# Side-chain replacements in a nanobody against thioredoxin

The nanobody considered here covers the active-site region of bacterial thioredoxin. This surface consists mostly of loops and offers an exposed tryptophan, neighbouring nonpolar side chains and stretches of accessible backbone.

Target sequence: MASEAVVEFTEENFEAEVMQADGPVLVDFWAPWCGPCRAIAPMIDQLASENSDKKVGKLNIDEAPGIAQKYGITGIPTLLVFKNGDVEHSFRGGNTTKAALQEALDASL

Starting nanobody: QVQLVESGGGLVQAGGSLRLSCAASGFTLSDDDTAWFRRAPGKEREFVAAISADGSETWYTDSVKGRFTISRDHAKNTVSLQMNSLRPEDTAVYYCARLDYTRYTGILYLGRYWGQGTRVTVSA

This is the structural model for those sequences.
Amino acid sequence: MASEAVVEFTEENFEAEVMQADGPVLVDFWAPWCGPCRAIAPMIDQLASENSDKKVGKLNIDEAPGIAQKYGITGIPTLLVFKNGDVEHSFRGGNTTKAALQEALDASL
Amino acid sequence: QVQLVESGGGLVQAGGSLRLSCAASGFTLSDDDTAWFRRAPGKEREFVAAISADGSETWYTDSVKGRFTISRDHAKNTVSLQMNSLRPEDTAVYYCARLDYTRYTGILYLGRYWGQGTRVTVSA
Repeated sequence: MASEAVVEFTEENFEAEVMQADGPVLVDFWAPWCGPCRAIAPMIDQLASENSDKKVGKLNIDEAPGIAQKYGITGIPTLLVFKNGDVEHSFRGGNTTKAALQEALDASL
Repeated sequence: QVQLVESGGGLVQAGGSLRLSCAASGFTLSDDDTAWFRRAPGKEREFVAAISADGSETWYTDSVKGRFTISRDHAKNTVSLQMNSLRPEDTAVYYCARLDYTRYTGILYLGRYWGQGTRVTVSA
């Protein structure tokens, strides 16, 4: 079960929650059947809890395929940091570190 | 040479059952997680079910939970999808896929090579 701090991004809320957000937004593109995606879930939970002044969330590519296609998601997990509606940072794979994600969030303030 | 071959499709009436099979040559299926995807005419592929390499975990899309069961047969090097209580919206070409991710990067690439698929048609 994802932390309460982790936002669930959907096709219905992506514009409001990500594109129109005032600060940086980290989006973890994932699927339940993806082993590496599940392996990093605790790291995403912790990052969200520690950065409550920023938006950290997950997008299930099976539930929001239009968004995944729009951003060219060809592999998962993929983590994108959005700022002002643009992708500022991109990370791919389960070897992504919490430190790298924290640095990207901090740099996008 | 690595190949996946799907079989078991056909025409069935709503409420009926089919059992699909995915056979591998050139590799051992239980080295990786295995999934079934499907593509209805004019639509993108969608996830149906997956099973872990050791068979201990399974995943299903919500629309098939309770009706479909994915399983492994290690001796036959196959993965099967038992489809019960079929509905017309289950009509699609079903593809078996190897969920092969790199241990170094941990990326699971989408759109990796699939088998040719097996057609399932469910009539009202």

Residues are numbered sequentially along each chain, without an antibody numbering scheme. The binder's framework residues F37 and F47 lie against target W33, its CDR2 meets target P32, W33 and R38, and its CDR3 extends from target W33 across the loops bearing I76 and G94. Every structure described, and every gain, loss or lack of change, is a computed estimate rather than a measurement.

Each trial makes one replacement in the incumbent, the best design up to that point.

## Trial 1: L99->Y

Binder L99, in CDR3, rests against target W33 and is replaced by tyrosine. The predicted effect is strongly negative. The variant has no reliable pose, so its contacts are unknown, though the ring may be too bulky for this site.

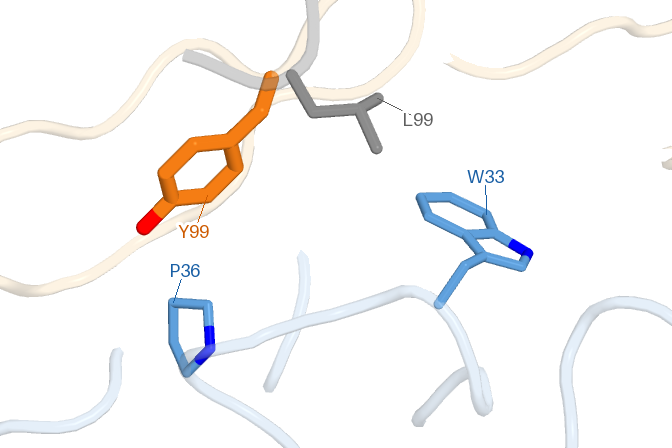
L99->Y with target W33 and P36, showing the old side chain in gray, the new one in orange and target residues in blue. These views use one predicted model apiece and draw its polar contacts as dashes; only those that persist from model to model count as bonds in the text.

## Trial 2: Y101->K

Lysine replaces CDR3 residue Y101, which lies against target P36. The variant scores far below the incumbent and cannot be placed with confidence. Aromatic rings often stack well on proline, and a flexible, charged chain is probably a poor substitute.

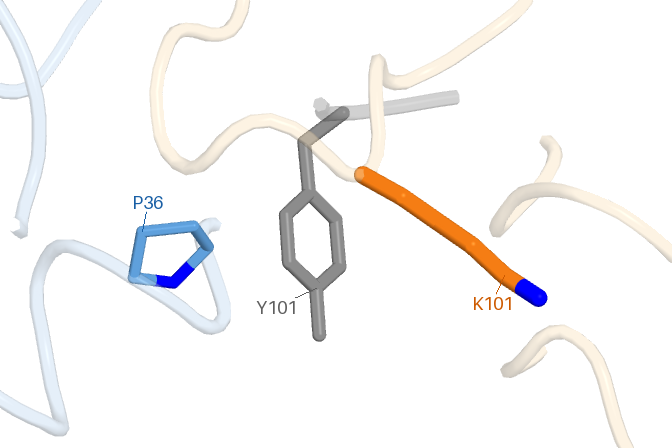
Y101->K beside target P36.

## Trial 3: Y101->P

The same tyrosine, the partner of target P36, becomes proline. This is predicted to be deleterious. Again no dependable pose emerges. Proline lacks the aromatic face and restricts the backbone, and either could contribute.

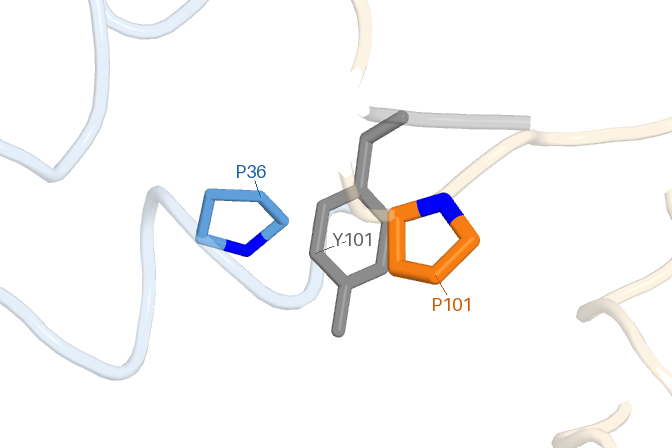
Y101->P near target P36, with the variant superimposed on the earlier design's pose.

## Trial 4: Y104->D

Aspartate replaces CDR3 residue Y104, whose backbone hydrogen-bonds to target N95. The predicted effect is positive, and D104 is carried forward. The same backbone bond persists, so the contacts do not explain the gain.

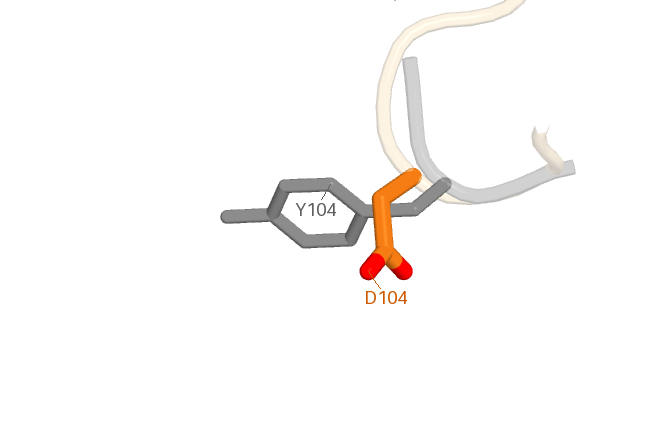
Y104->D, with no target residue near enough to be drawn.

## Trial 5: L110->M

In CDR3, L110 sits among target W33, I61, T74 and I76 and pairs its backbone with that of T74. Methionine here is predicted to be about neutral, and the incumbent keeps leucine. M110 preserves these contacts and also reaches target I73, suggesting that another long nonpolar chain can serve the same patch.

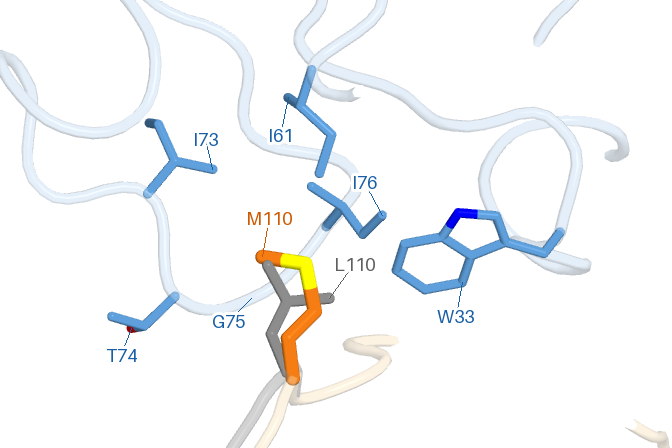
L110->M among target W33, I61 and I73 through I76.

## Trial 6: L108->Y

Tyrosine replaces CDR3 residue L108, which touches target W33, C34 and I76 and shares a backbone hydrogen bond with I76. The modelled interface deteriorates. Y108 keeps that bond but lies against target C34 and P36, and both it and binder F37 lose contact with W33. The new side chain may fit poorly beside the tryptophan.

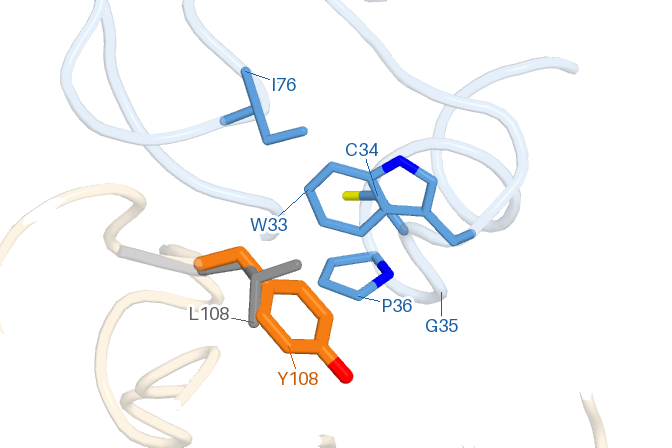
L108->Y with target W33 through P36 and I76.

## Trial 7: L110->K

Binder L110, on the patch formed by target W33, I61, T74 and I76, becomes lysine. The replacement is predicted to be highly deleterious. K110 makes no lasting target contact, the pose shifts, and binder D104 and T105 lose their backbone bonds to the target's G94–N95 segment. The likely cause is the cost of burying a charge on a largely nonpolar surface.

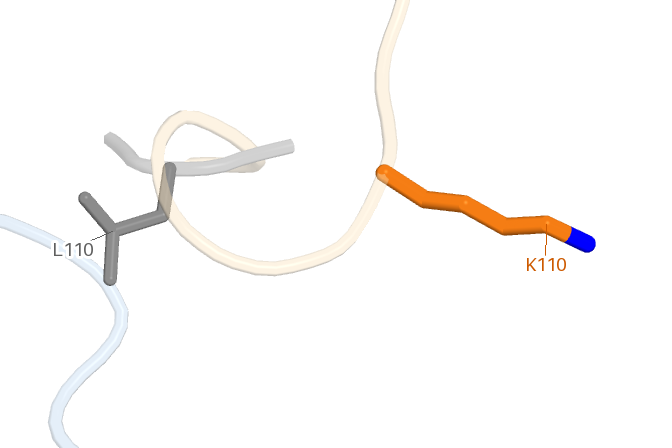
L110->K, with the old binder superimposed on the new pose and no target residue near enough to be drawn.

## Trial 8: L110->S

Serine now replaces the leucine on that same target patch. The modelled interface deteriorates sharply. S110 finds no stable partner, the binder shifts, and the same bonds to target G94 and N95 disappear. Since serine is uncharged, losing nonpolar bulk appears sufficient to unseat the loop.

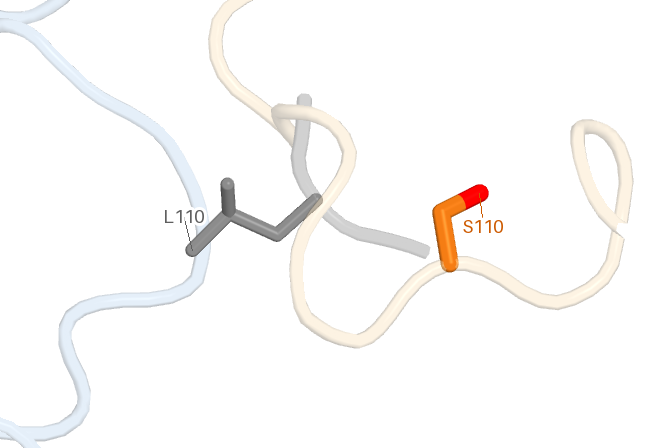
L110->S, with the old binder overlaid on the new pose and no target residue within drawing range.

## Trial 9: T105->V

CDR3 residue T105, whose backbone pairs with target G94 and N95, becomes valine. The variant scores below the incumbent. V105 touches target R92 but loses the backbone bonds, and binder I107, L108 and L110 give up some packing. Valine has a methyl where threonine has a hydroxyl, so that hydroxyl may help hold the loop in a shape suited to pairing.

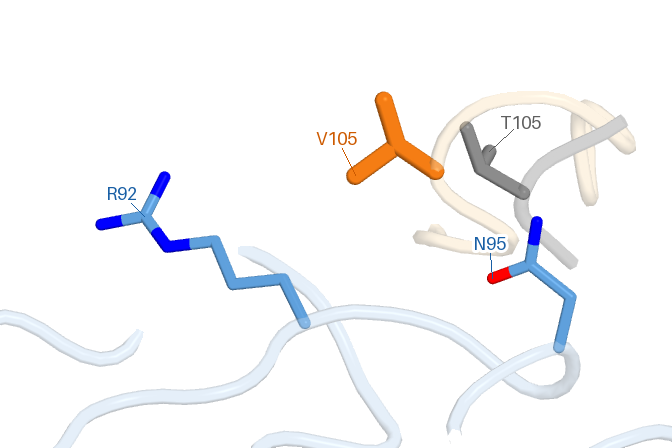
T105->V with target R92 and N95.

## Trial 10: L110->N

Asparagine replaces binder L110, which contacts target W33, I61, T74 and I76. The predicted effect is negative. In a shifted pose, N110 touches target G75 and I76 and hydrogen-bonds to the I76 backbone, while binder D104 and T105 again lose their backbone bonds. Asparagine is close to leucine in size, which points to polarity as the difficulty.

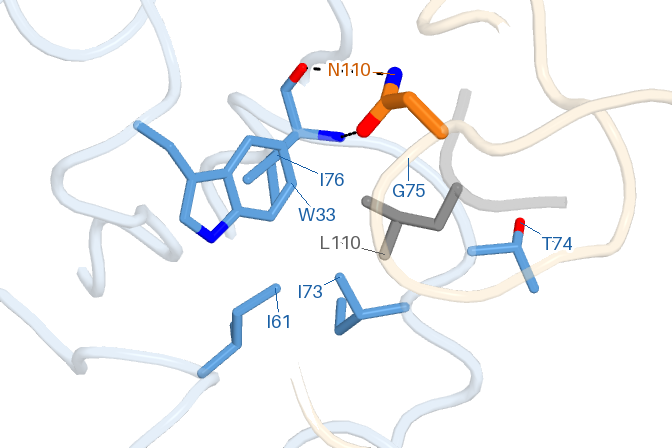
L110->N with target W33, I61 and I73 through I76.

## Trial 11: L99->I

Binder L99, against target W33, is exchanged for its isomer isoleucine. The variant scores below the incumbent. I99 still touches W33, so the contacts offer no explanation, although branching nearer the backbone could alter the fit.

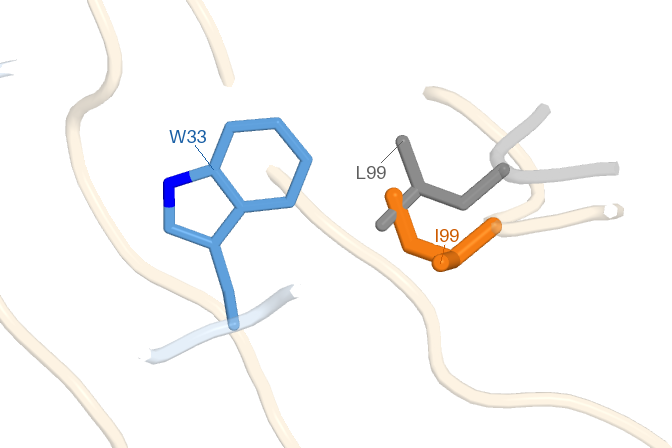
L99->I beside target W33.

## Trial 12: L108->F

Phenylalanine replaces binder L108, which packs against target W33, C34 and I76. The modelled interface improves, and F108 joins D104 in the incumbent. F108 retains the W33 contact and the backbone bond to I76, while binder Y101 gains packing on target C34 and hydrogen bonds to the W33 and G35 backbones. An aromatic ring seems to suit the tryptophan, and comparison with trial 6 implicates tyrosine's hydroxyl in that loss.

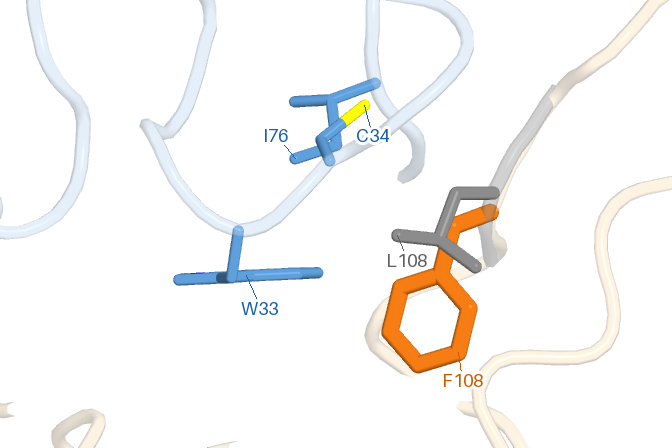
L108->F with target W33, C34 and I76.

## Trial 13: I107->Y

CDR3 residue I107 lies against target G75, R92 and G93. Replacing it with tyrosine is predicted to be beneficial, and Y107 is carried forward. It keeps those partners, adds target I76 and hydrogen-bonds to the G75 backbone. Nearby, binder Y109 gains target T74, while Y101 loses its bond to target W33 and L110 its contact with I73. A broad ring with a polar tip plausibly suits the backbone that glycines leave exposed.

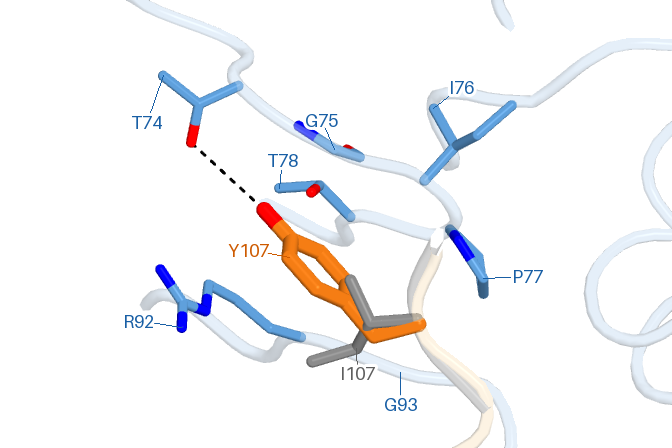
I107->Y with target T74 through T78, R92 and G93.

## Trial 14: W59->Y

Tyrosine replaces CDR2 residue W59, which covers target P32, W33 and R38 and hydrogen-bonds to the P32 backbone. The variant scores about level with the incumbent, so W59 stays. Y59 still touches P32 and W33 but bonds to R38 instead, apparently an even exchange.

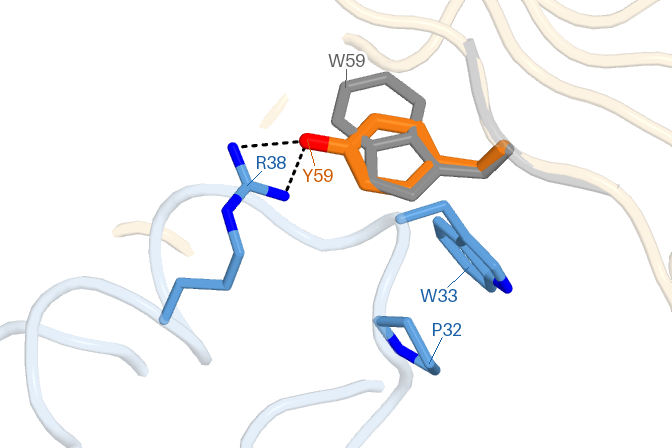
W59->Y with target P32, W33 and R38.

## Trial 15: D32->Y

Binder D32, in CDR1, has no persistent contact with the target and becomes tyrosine. The predicted effect is strongly negative. Y32 makes no lasting contact either, and the scattered changes in CDR3 contacts do not explain the loss. The aspartate may support the binder's own loop structure.

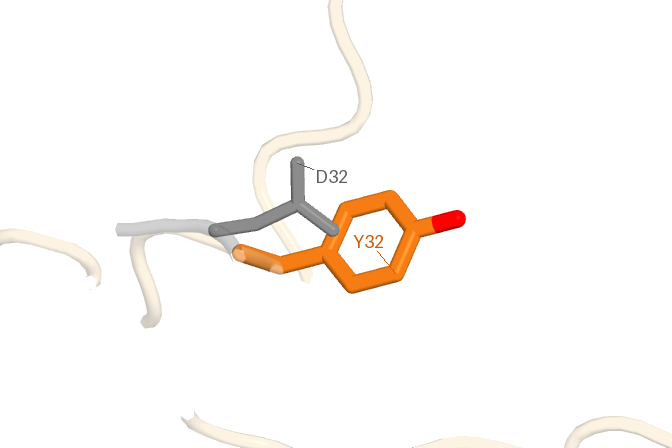
D32->Y, with no target residue close enough to be shown.

## Trial 16: Y101->V

Valine replaces binder Y101, which now rests on target C34 and P36. The variant scores far below the incumbent. V101 only grazes P36 and no longer reaches C34. Taken with lysine and proline, this suggests that the site calls for the reach and flat face of an aromatic ring.

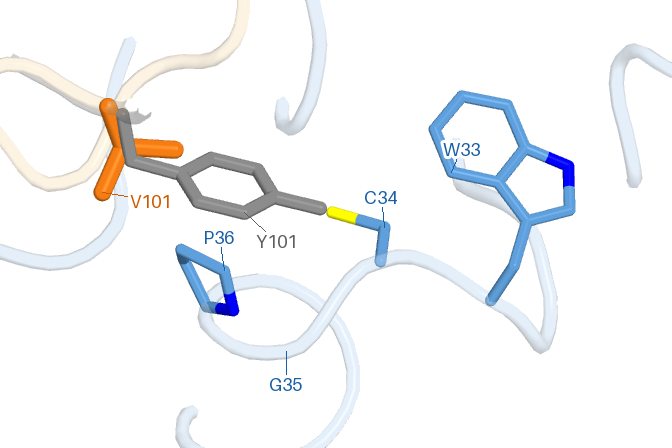
Y101->V with target W33 through P36.

## The final design

The best design combines Y104->D, L108->F and I107->Y. It scores far above the starting nanobody, and its interface is predicted with confidence.

Final sequence: QVQLVESGGGLVQAGGSLRLSCAASGFTLSDDDTAWFRRAPGKEREFVAAISADGSETWYTDSVKGRFTISRDHAKNTVSLQMNSLRPEDTAVYYCARLDYTRDTGYFYLGRYWGQGTRVTVSA

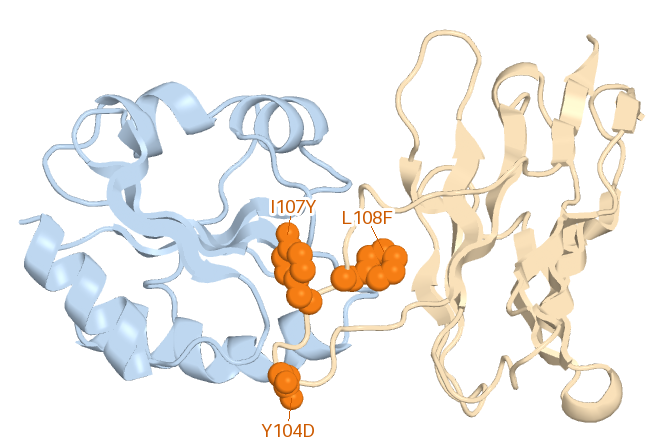
The final complex, with the target in pale blue, the binder in pale orange and the side chains that differ from the start as orange spheres.

## What this target wants from a binder

The predictions favor nonpolar and aromatic packing around target W33, supplied by binder F37, F47, W59, L99 and F108. Among the residues tried, leucine is preferred at 99 and phenylalanine at 108, while 59 accepts tryptophan or tyrosine. Tyrosine is favored at binder 101, against target C34 and P36, and at 107, against target G75, I76, R92 and G93.

The favored models also pair backbone with backbone: binder T105 and G106 with the target's G94–N95 segment, F108 with target I76, and L110 with target T74. This arrangement appears to depend on threonine at 105 and a long nonpolar chain, leucine or methionine, at 110. Aspartate is preferred to tyrosine at binder 32 and 104, for reasons the contacts do not reveal.

The predictions argue against polar or charged residues at 110, loss of the aromatic ring at 101, tyrosine at 99 or 108, isoleucine at 99 and valine at 105.